The target is pyridoxamine 5'-phosphate oxidase from a Deltaproteobacteria bacterium, an enzyme of vitamin B6 metabolism; the chain used here may be only one domain of it.

Target sequence: MDLEQYFKDANGFGVLSTADETGKVNAAIYSKPHMIDGYACFIMNKKLSKQNLDKNPYAHFLFMEKGEGYKGLRISLEKVKEVQDEELIASLSRRKEASMMKKENSSQYLVSFKIIKVVELIGNKEVKI

The binder is a nanobody, a single antibody domain that usually grips its target through three loops, CDR1, CDR2 and CDR3.

Starting design: QVQLVESGGGLVQAGGSLRLSCAVSGRISISTRLGWFRQAPGKEREFVATISEVFGETLYADSVKGRFTISRDTAKNMVFLQMNSLKIEDTALYYCAVAKSLSYLRIVTVSQVLYWGQGTQVTVSS

The predicted pose of the binder on its target:
Amino acid sequence: MDLEQYFKDANGFGVLSTADETGKVNAAIYSKPHMIDGYACFIMNKKLSKQNLDKNPYAHFLFMEKGEGYKGLRISLEKVKEVQDEELIASLSRRKEASMMKKENSSQYLVSFKIIKVVELIGNKEVKI
Amino acid sequence: QVQLVESGGGLVQAGGSLRLSCAVSGRISISTRLGWFRQAPGKEREFVATISEVFGETLYADSVKGRFTISRDTAKNMVFLQMNSLKIEDTALYYCAVAKSLSYLRIVTVSQVLYWGQGTQVTVSS
């Protein structure tokens, strides 16, 4: 499966799950990732999800497509880098993301993850990428 | 459509240097790598070096590591291969290529290549 093309075409919503160093879990709504240099990348402000990733690089992204049948993906992630490049972030921002971030008046980070494993939303069938 | 035009090949003595250039036209995905492959006479096309589109992360084949340097000029949309300490076994047709960037693979295979250039010949003489 070509994840760049998948996320270009797919509409839905996503949940990014993170944990602190003791395993306390957080889940938050995130838009679908930007596929950059083979990484799955998210624009994040400095809230709990980001704070967790500063201490624990593992995350999980659940993406559910709009429509019937509970179609989508679950993606296991490991943070590998983050940058505060304002020009890059602005060039990537979707209109909804930019509006939400302005309202919060907080620093933005582009957080990049290597993809560990991809499975179908329902069940455990691994998707080859 | 992406077009790749190589230049800078030629004949060079062993121990010498060459710099290959590749002009890239068209739009390429931010999930790609630009780079170089080569094909020696009677051999399969092999990976030489790539650089990722956005973060500039480089990968080199073991046989060229320390001798070859890949770089990019994003303003001119060009990629370069500086080849130093050339050996006779570096003789090959060198191809500029655009490949998919698939996570952290330590090698890029020909199956990942989306676009090829025409190639430029490098000949290393003793």

Residues are numbered sequentially along each chain, not by an antibody scheme. Every structure and ranking below is computed, not measured, so real binding could turn out differently. A design that ranks higher is one predicted to bind better.

In the modelled starting complex, CDR2 lies along a target strand and the loop after it. Binder Phe55 packs on target Ile36, Asp37, Tyr39 and Lys81, and Val54 packs on Ile36, Asp37 and Leu88. Binder Glu57 forms a salt bridge with target Lys81 and hydrogen-bonds to Tyr39, while Ser52 hydrogen-bonds to Asp37. The backbones of Glu53, Val54 and Phe55 also bond to Asp37. From CDR1, Ser29 reaches target Glu4, Ile30 packs on Ile36, and Ser31 bonds to the backbone of Met35. From CDR3, Lys100 pairs with target Asp2 and Ser101 bonds to the backbone of Asp37.

Each design below is compared with the incumbent, the best design so far.

## Design 1: S52F + Y104R

These substitutions fall in CDR2 and CDR3. The design ranks lower than the starting design, which stays the incumbent. Binder Ser52 hydrogen-bonds to target Asp37, whereas Tyr104 only grazes Ile115. With both changed, the model finds no placement it trusts. A likely factor is that phenylalanine's side chain cannot hydrogen-bond to Asp37, but the pair does not separate the two effects.

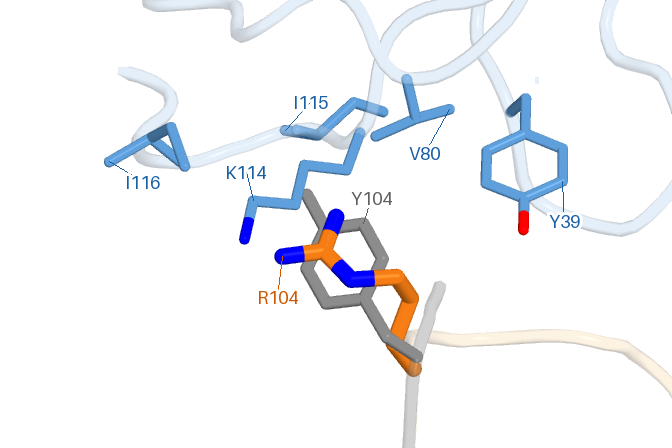
Y104R, with the old side chain gray, the new one orange and target residues including Tyr39, Lys114 and Ile115 blue, laid onto the earlier design's pose. These views use one predicted model apiece and draw its polar contacts as dashes; only those that persist from model to model count as bonds in the text.

## Design 2: I30N + S101A

One substitution is in CDR1, the other in CDR3. Together they rank higher, and both are carried forward in the new incumbent. Asn30 gives up the packing of Ile30 on target Ile36 but keeps the backbone-to-backbone bond with Asp37. Ala101 still packs on Asp37 without the serine's hydrogen bond, and binder Lys100 loses its salt bridge with Asp2. The listed contacts shrink, so they do not explain the gain.

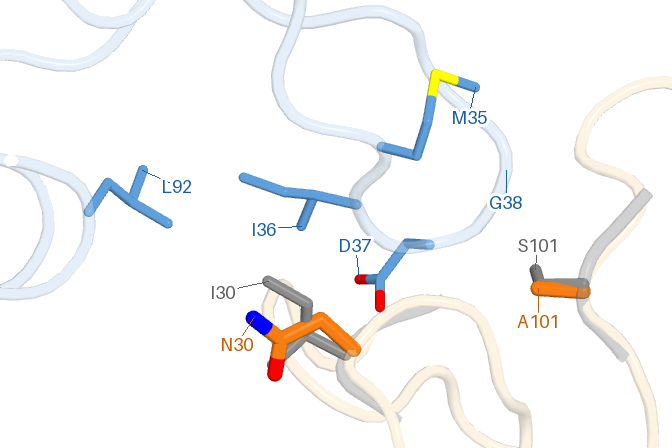
I30N and S101A, with target residues including Met35, Ile36 and Asp37.

## Design 3: V54K + F55L

Two neighbours in CDR2 change at once, and the design ranks far lower; the incumbent stays. Val54 packs on target Ile36, Asp37 and Leu88, and Phe55 on Ile36, Asp37, Tyr39 and Lys81. The variant yields no dependable pose. Placing lysine's charge where valine meets Ile36 and Leu88 probably costs something, though the loss of the phenylalanine ring may matter as much.

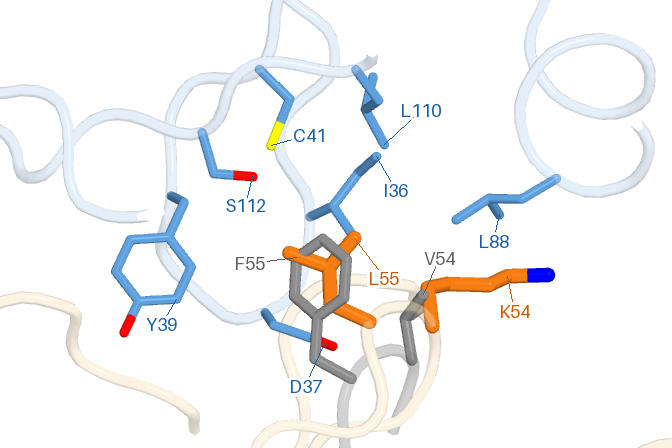
V54K and F55L, with target residues including Ile36, Asp37, Tyr39 and Leu88.

## Design 4: S31M + T32R

Both substitutions are in CDR1. This design ranks lower, leaving the incumbent in place. In the incumbent, the Ser31 side chain hydrogen-bonds to target Glu4 and to the backbone of Met35, while Thr32 makes only slight contact with Asp37. The model is unsure where the altered binder sits. Methionine is not a practical replacement for serine's hydrogen bonds, which may account for part of the drop.

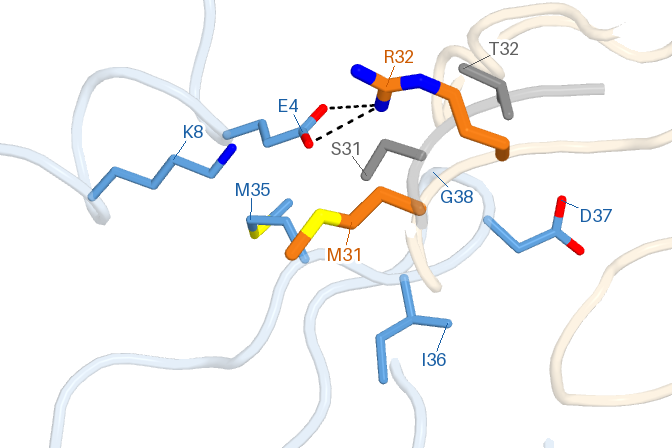
S31M and T32R, with target residues including Glu4, Met35 and Asp37.

## Design 5: N30A + S103K

The first substitution is in CDR1 and the second in CDR3. The result ranks far lower, and neither is kept. Asn30 has a backbone-to-backbone bond with target Asp37, and Ser103 packs on Tyr39. No reliable pose remains to show what replaces them. Alanine could in principle make the same backbone bond, so the contacts alone do not say why the fall is so large or which substitution drives it.

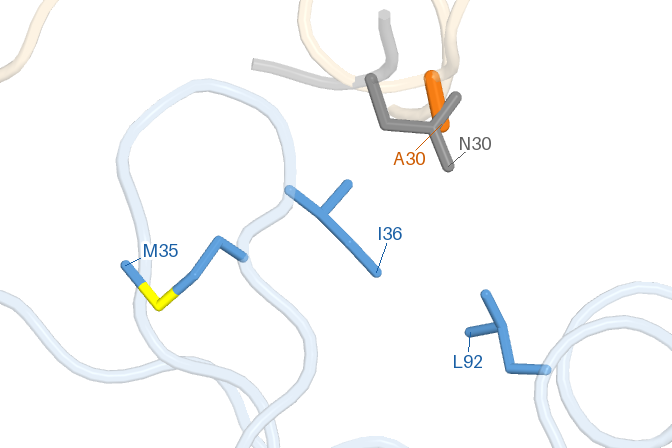
N30A, with target residues Met35, Ile36 and Leu92.

## Design 6: S31G + F55L

Here a CDR1 substitution joins one in CDR2. The pair ranks far lower, and the incumbent is unchanged. Ser31 supplies side-chain hydrogen bonds to target Glu4 and the Met35 backbone; Phe55 packs across Ile36, Asp37, Tyr39 and Lys81. The model cannot place the variant with confidence. Glycine has no side chain with which to keep the serine's bonds, a plausible contributor alongside the change at position 55.

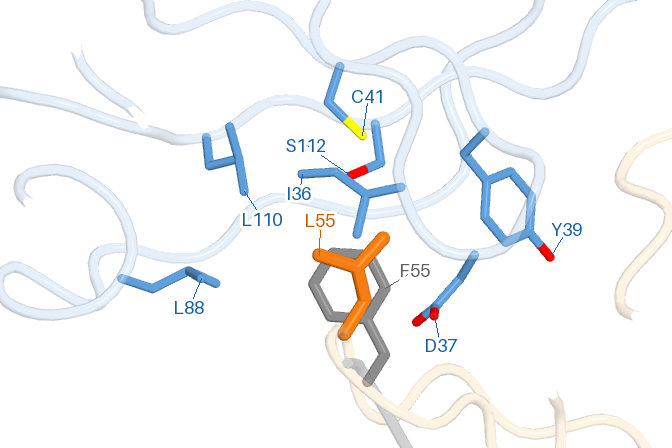
F55L, with target residues including Ile36, Asp37 and Tyr39.

## Design 7: F55Y + Y104I

CDR2 and CDR3 each take one substitution. Against the incumbent, which stands, the design ranks far lower. Tyrosine keeps an aromatic ring at position 55 but adds a polar hydroxyl, and that may suit the contact with target Ile36 poorly. Tyr104 starts with only a light touch on Ile115. The interface is not confidently modelled, so the share owed to each substitution stays open.

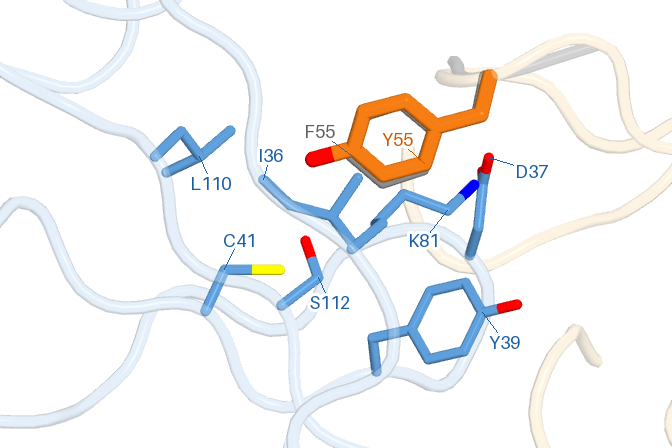
F55Y laid onto the earlier design's pose, with target residues including Ile36, Asp37, Tyr39 and Lys81.

## Design 8: V54Y

This single substitution in CDR2 ranks about level with the incumbent, which is retained. The pose, however, is different. Val54 packs on target Ile36, Asp37 and Leu88, with a backbone bond to Asp37; Tyr54 packs on Lys81, Val83, Leu88 and Leu110, and its backbone bonds to Lys81 instead. Tyrosine's larger, partly apolar side chain probably finds enough new surface to offset what is given up.

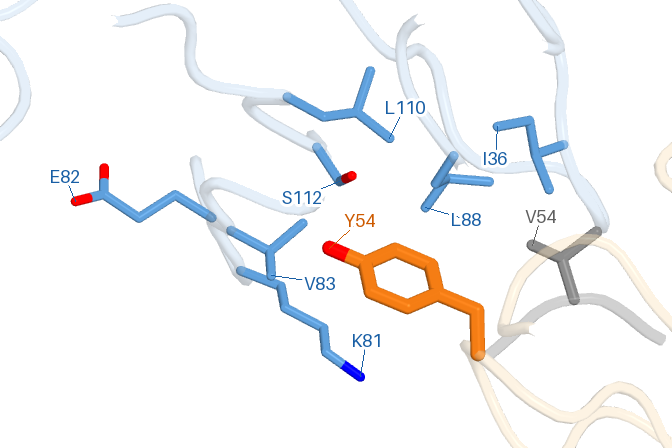
V54Y, with target residues including Lys81, Val83, Leu88 and Leu110.

## Design 9: F55L + Y104P

Leucine goes into CDR2 and proline into CDR3. The design ranks far lower, so the incumbent remains. Phe55 has broad packing on target Ile36, Asp37, Tyr39 and Lys81, while Tyr104 brushes Ile115. The prediction offers no trustworthy arrangement for the new pair. Leucine is apolar but not aromatic, and losing the ring is a reasonable suspect, although proline's effect is not isolated.

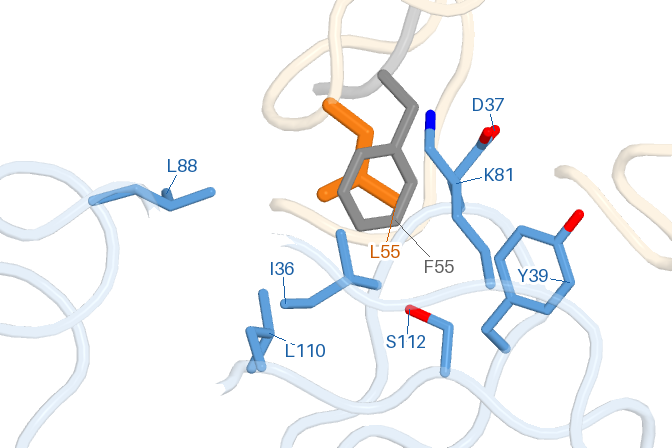
F55L, with target residues including Ile36, Asp37, Tyr39 and Lys81.

## Design 10: Y104W

A lone CDR3 substitution, this one ranks about the same as the incumbent and is not carried forward. Tyr104 hardly meets the target, at Ile115. Trp104 packs on both Ile115 and Ile129, as might be expected of a larger aromatic side chain beside apolar residues. The added contact brings no clear predicted advantage.

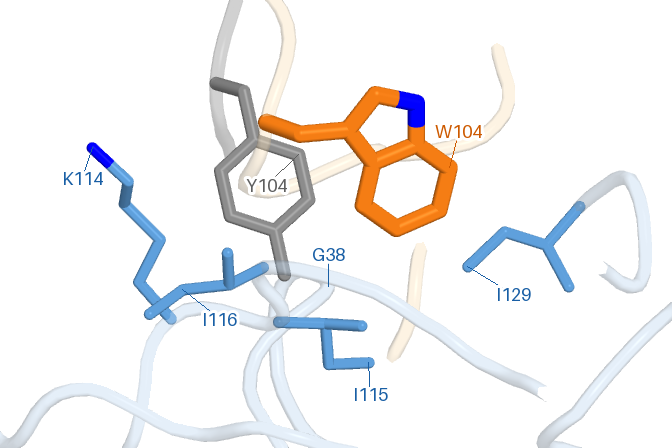
Y104W, with target residues including Ile115 and Ile129.

## Design 11: N30A + F55P

CDR1 and CDR2 change together, and the design ranks far lower; the incumbent holds. Asn30 shares a backbone-to-backbone bond with target Asp37, and Phe55 packs on Ile36, Asp37, Tyr39 and Lys81. The variant has no well-defined pose. Proline lacks the aromatic ring that fills this contact, a likely part of the loss, but alanine at position 30 is also present.

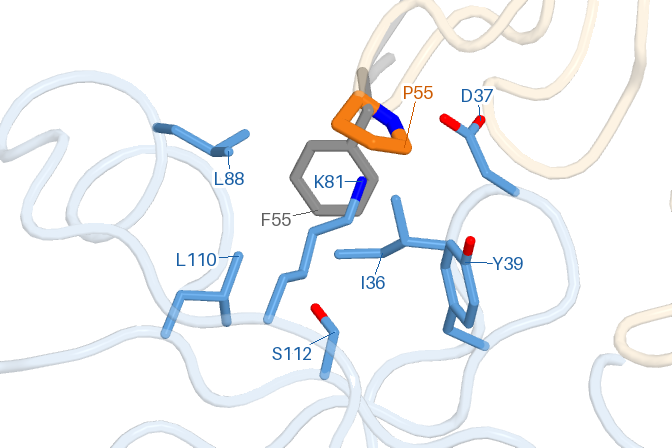
F55P laid onto the earlier design's pose, with target residues including Ile36, Asp37 and Tyr39.

## Design 12: S29F + S52T

One substitution sits in CDR1 and one in CDR2. The pair ranks higher and becomes the incumbent. Position 29 touches target Glu4 only lightly before and after. Thr52 keeps both the hydrogen bond to Asp37 and the packing on it, consistent with threonine retaining serine's hydroxyl. These near-identical contacts do not explain the improvement, nor do they say which substitution brings it.

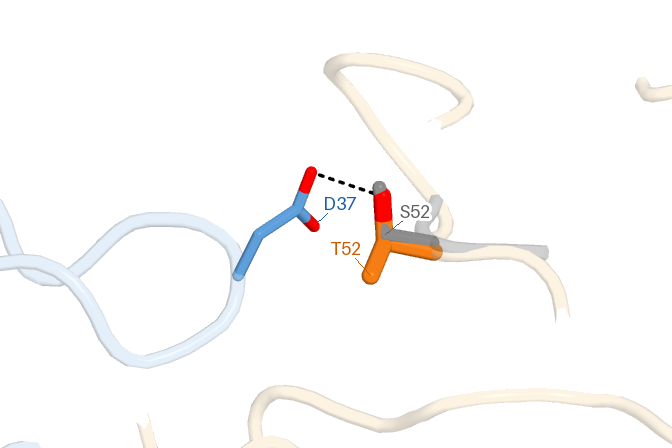
S52T, with target residue Asp37.

## Design 13: T52S + E57D

Both substitutions are in CDR2: serine returns at position 52, and aspartate replaces glutamate at 57. The design ranks far lower, and the incumbent is kept. Glu57 hydrogen-bonds to target Tyr39, packs on it and forms a salt bridge with Lys81. Aspartate has the same charge on a shorter side chain, so it may not reach both partners. The variant's pose is too uncertain to check this.

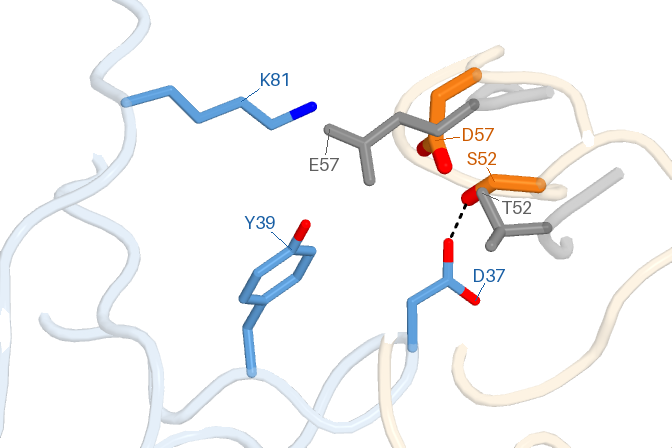
T52S and E57D, with target residues Asp37, Tyr39 and Lys81.

## Design 14: K100R

This CDR3 substitution leaves the rank about the same, and the incumbent stays. Lys100 has no lasting contact with the target in the incumbent, and neither does Arg100. Swapping one positively charged side chain for another at a spot that is not engaged would be expected to change little.

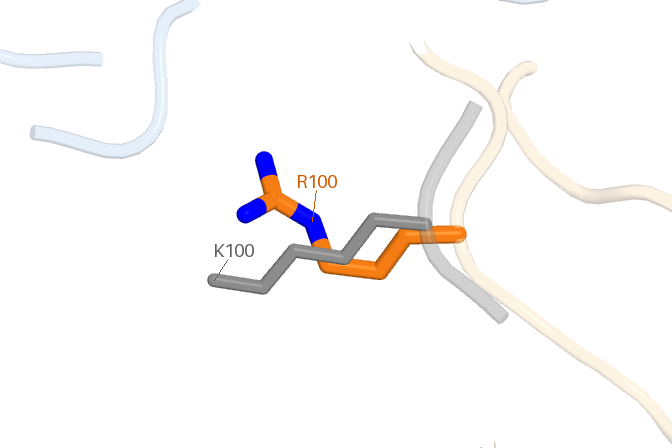
K100R, with no target residue close enough to be drawn.

## Design 15: S31N + E53Y

The substitutions lie in CDR1 and CDR2. This design ranks higher, and both are carried forward. Ser31 hydrogen-bonds to target Glu4; Asn31 packs on Glu4 and Met35, and its side chain bonds to the backbone of Asp37 and Gly38. Position 53 keeps its backbone bond to Asp37. Elsewhere, Asn30 now packs on Ile36 and Lys100 regains its salt bridge with Asp2, while Ser103 leaves Tyr39. Asparagine's larger polar side chain plausibly helps, but tyrosine's contribution is not separated.

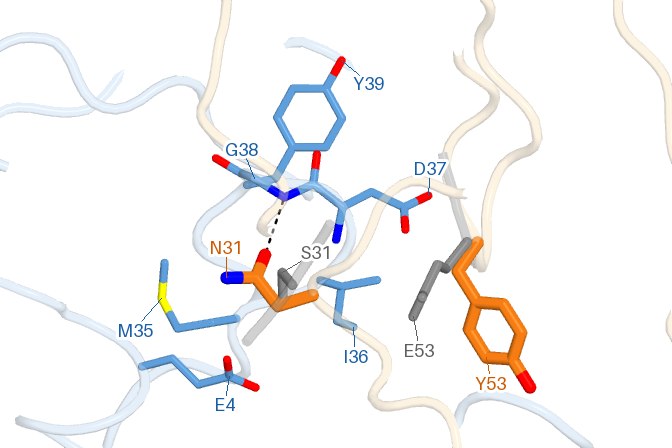
S31N and E53Y, with target residues including Glu4, Met35, Asp37 and Gly38.

## Design 16: T52S + E57G

Two CDR2 positions change, with glycine now at 57. The design ranks far lower, and the incumbent is unaltered. Glycine has no side chain to bond with target Tyr39 or to pair with Lys81, which probably accounts for much of the loss. Thr52 also gives way to serine, so the blame cannot be fully assigned, and the model offers no firm pose.

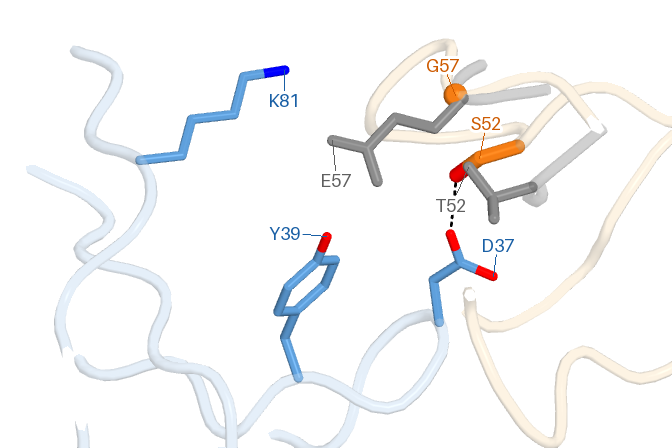
T52S and E57G, with target residues Asp37, Tyr39 and Lys81.

## Design 17: F29S

This single CDR1 substitution restores the starting residue. It ranks higher and becomes the incumbent. Phe29 has no lasting contact with the target, whereas Ser29 hydrogen-bonds to Glu4, and binder Ser103 now packs on Gly38 as well. Serine's polar side chain can make a bond that phenylalanine's cannot, a likely source of the gain.

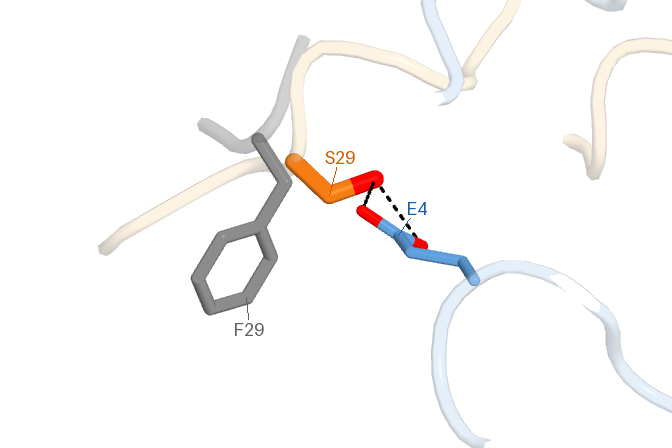
F29S, with target residue Glu4.

## The final design

Design 17 is the best overall and ranks far higher than the starting design. It differs from the start by I30N, S31N, S52T, E53Y and S101A, and its predicted interface is confident.

Final design: QVQLVESGGGLVQAGGSLRLSCAVSGRISNNTRLGWFRQAPGKEREFVATITYVFGETLYADSVKGRFTISRDTAKNMVFLQMNSLKIEDTALYYCAVAKALSYLRIVTVSQVLYWGQGTQVTVSS

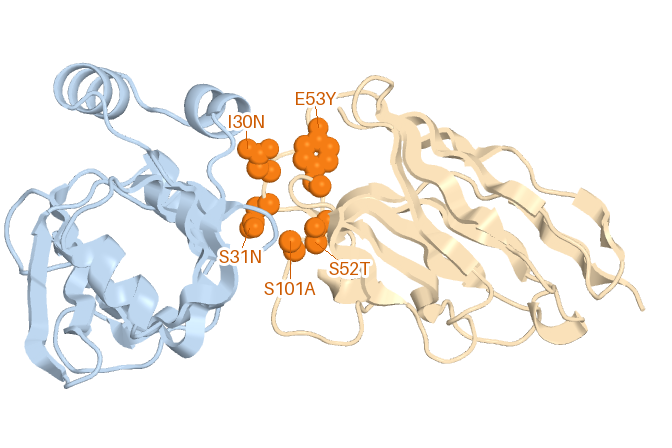
The whole final complex, with the target pale blue, the binder pale orange and the side chains that differ from the start as orange spheres.

## What this target wants from a binder

The predictions favor a CDR2 centred on Phe55, set against target Ile36, Asp37, Tyr39 and Lys81. Leucine, tyrosine and proline there all rank far lower, though always alongside another substitution. Glu57 appears to need both its negative charge and its length to serve Tyr39 and Lys81; aspartate and glycine fail in pairs that also change position 52.

Position 54 favors a side chain with apolar surface. Valine works, tyrosine alone ranks level through a different pose, and lysine appears only in a poor pair. Position 52 suits a small hydroxyl side chain facing Asp37: threonine belongs to an improved pair, phenylalanine to a worse one.

In CDR1, small polar side chains do best. Ser29 outranks phenylalanine in a direct comparison. Asparagine at positions 30 and 31 arrives in improved pairs, while alanine at 30 and methionine or glycine at 31 occur only in pairs that rank lower. Tyr53 and Ala101 also come with improved pairs, so their own value is unproven.

Positions 100 and 104 offer little leverage on their own: K100R and Y104W both leave the rank about level. The predictions favor keeping Phe55 and Glu57 and avoiding charge at position 54, and they caution that more contacts do not always mean a higher rank.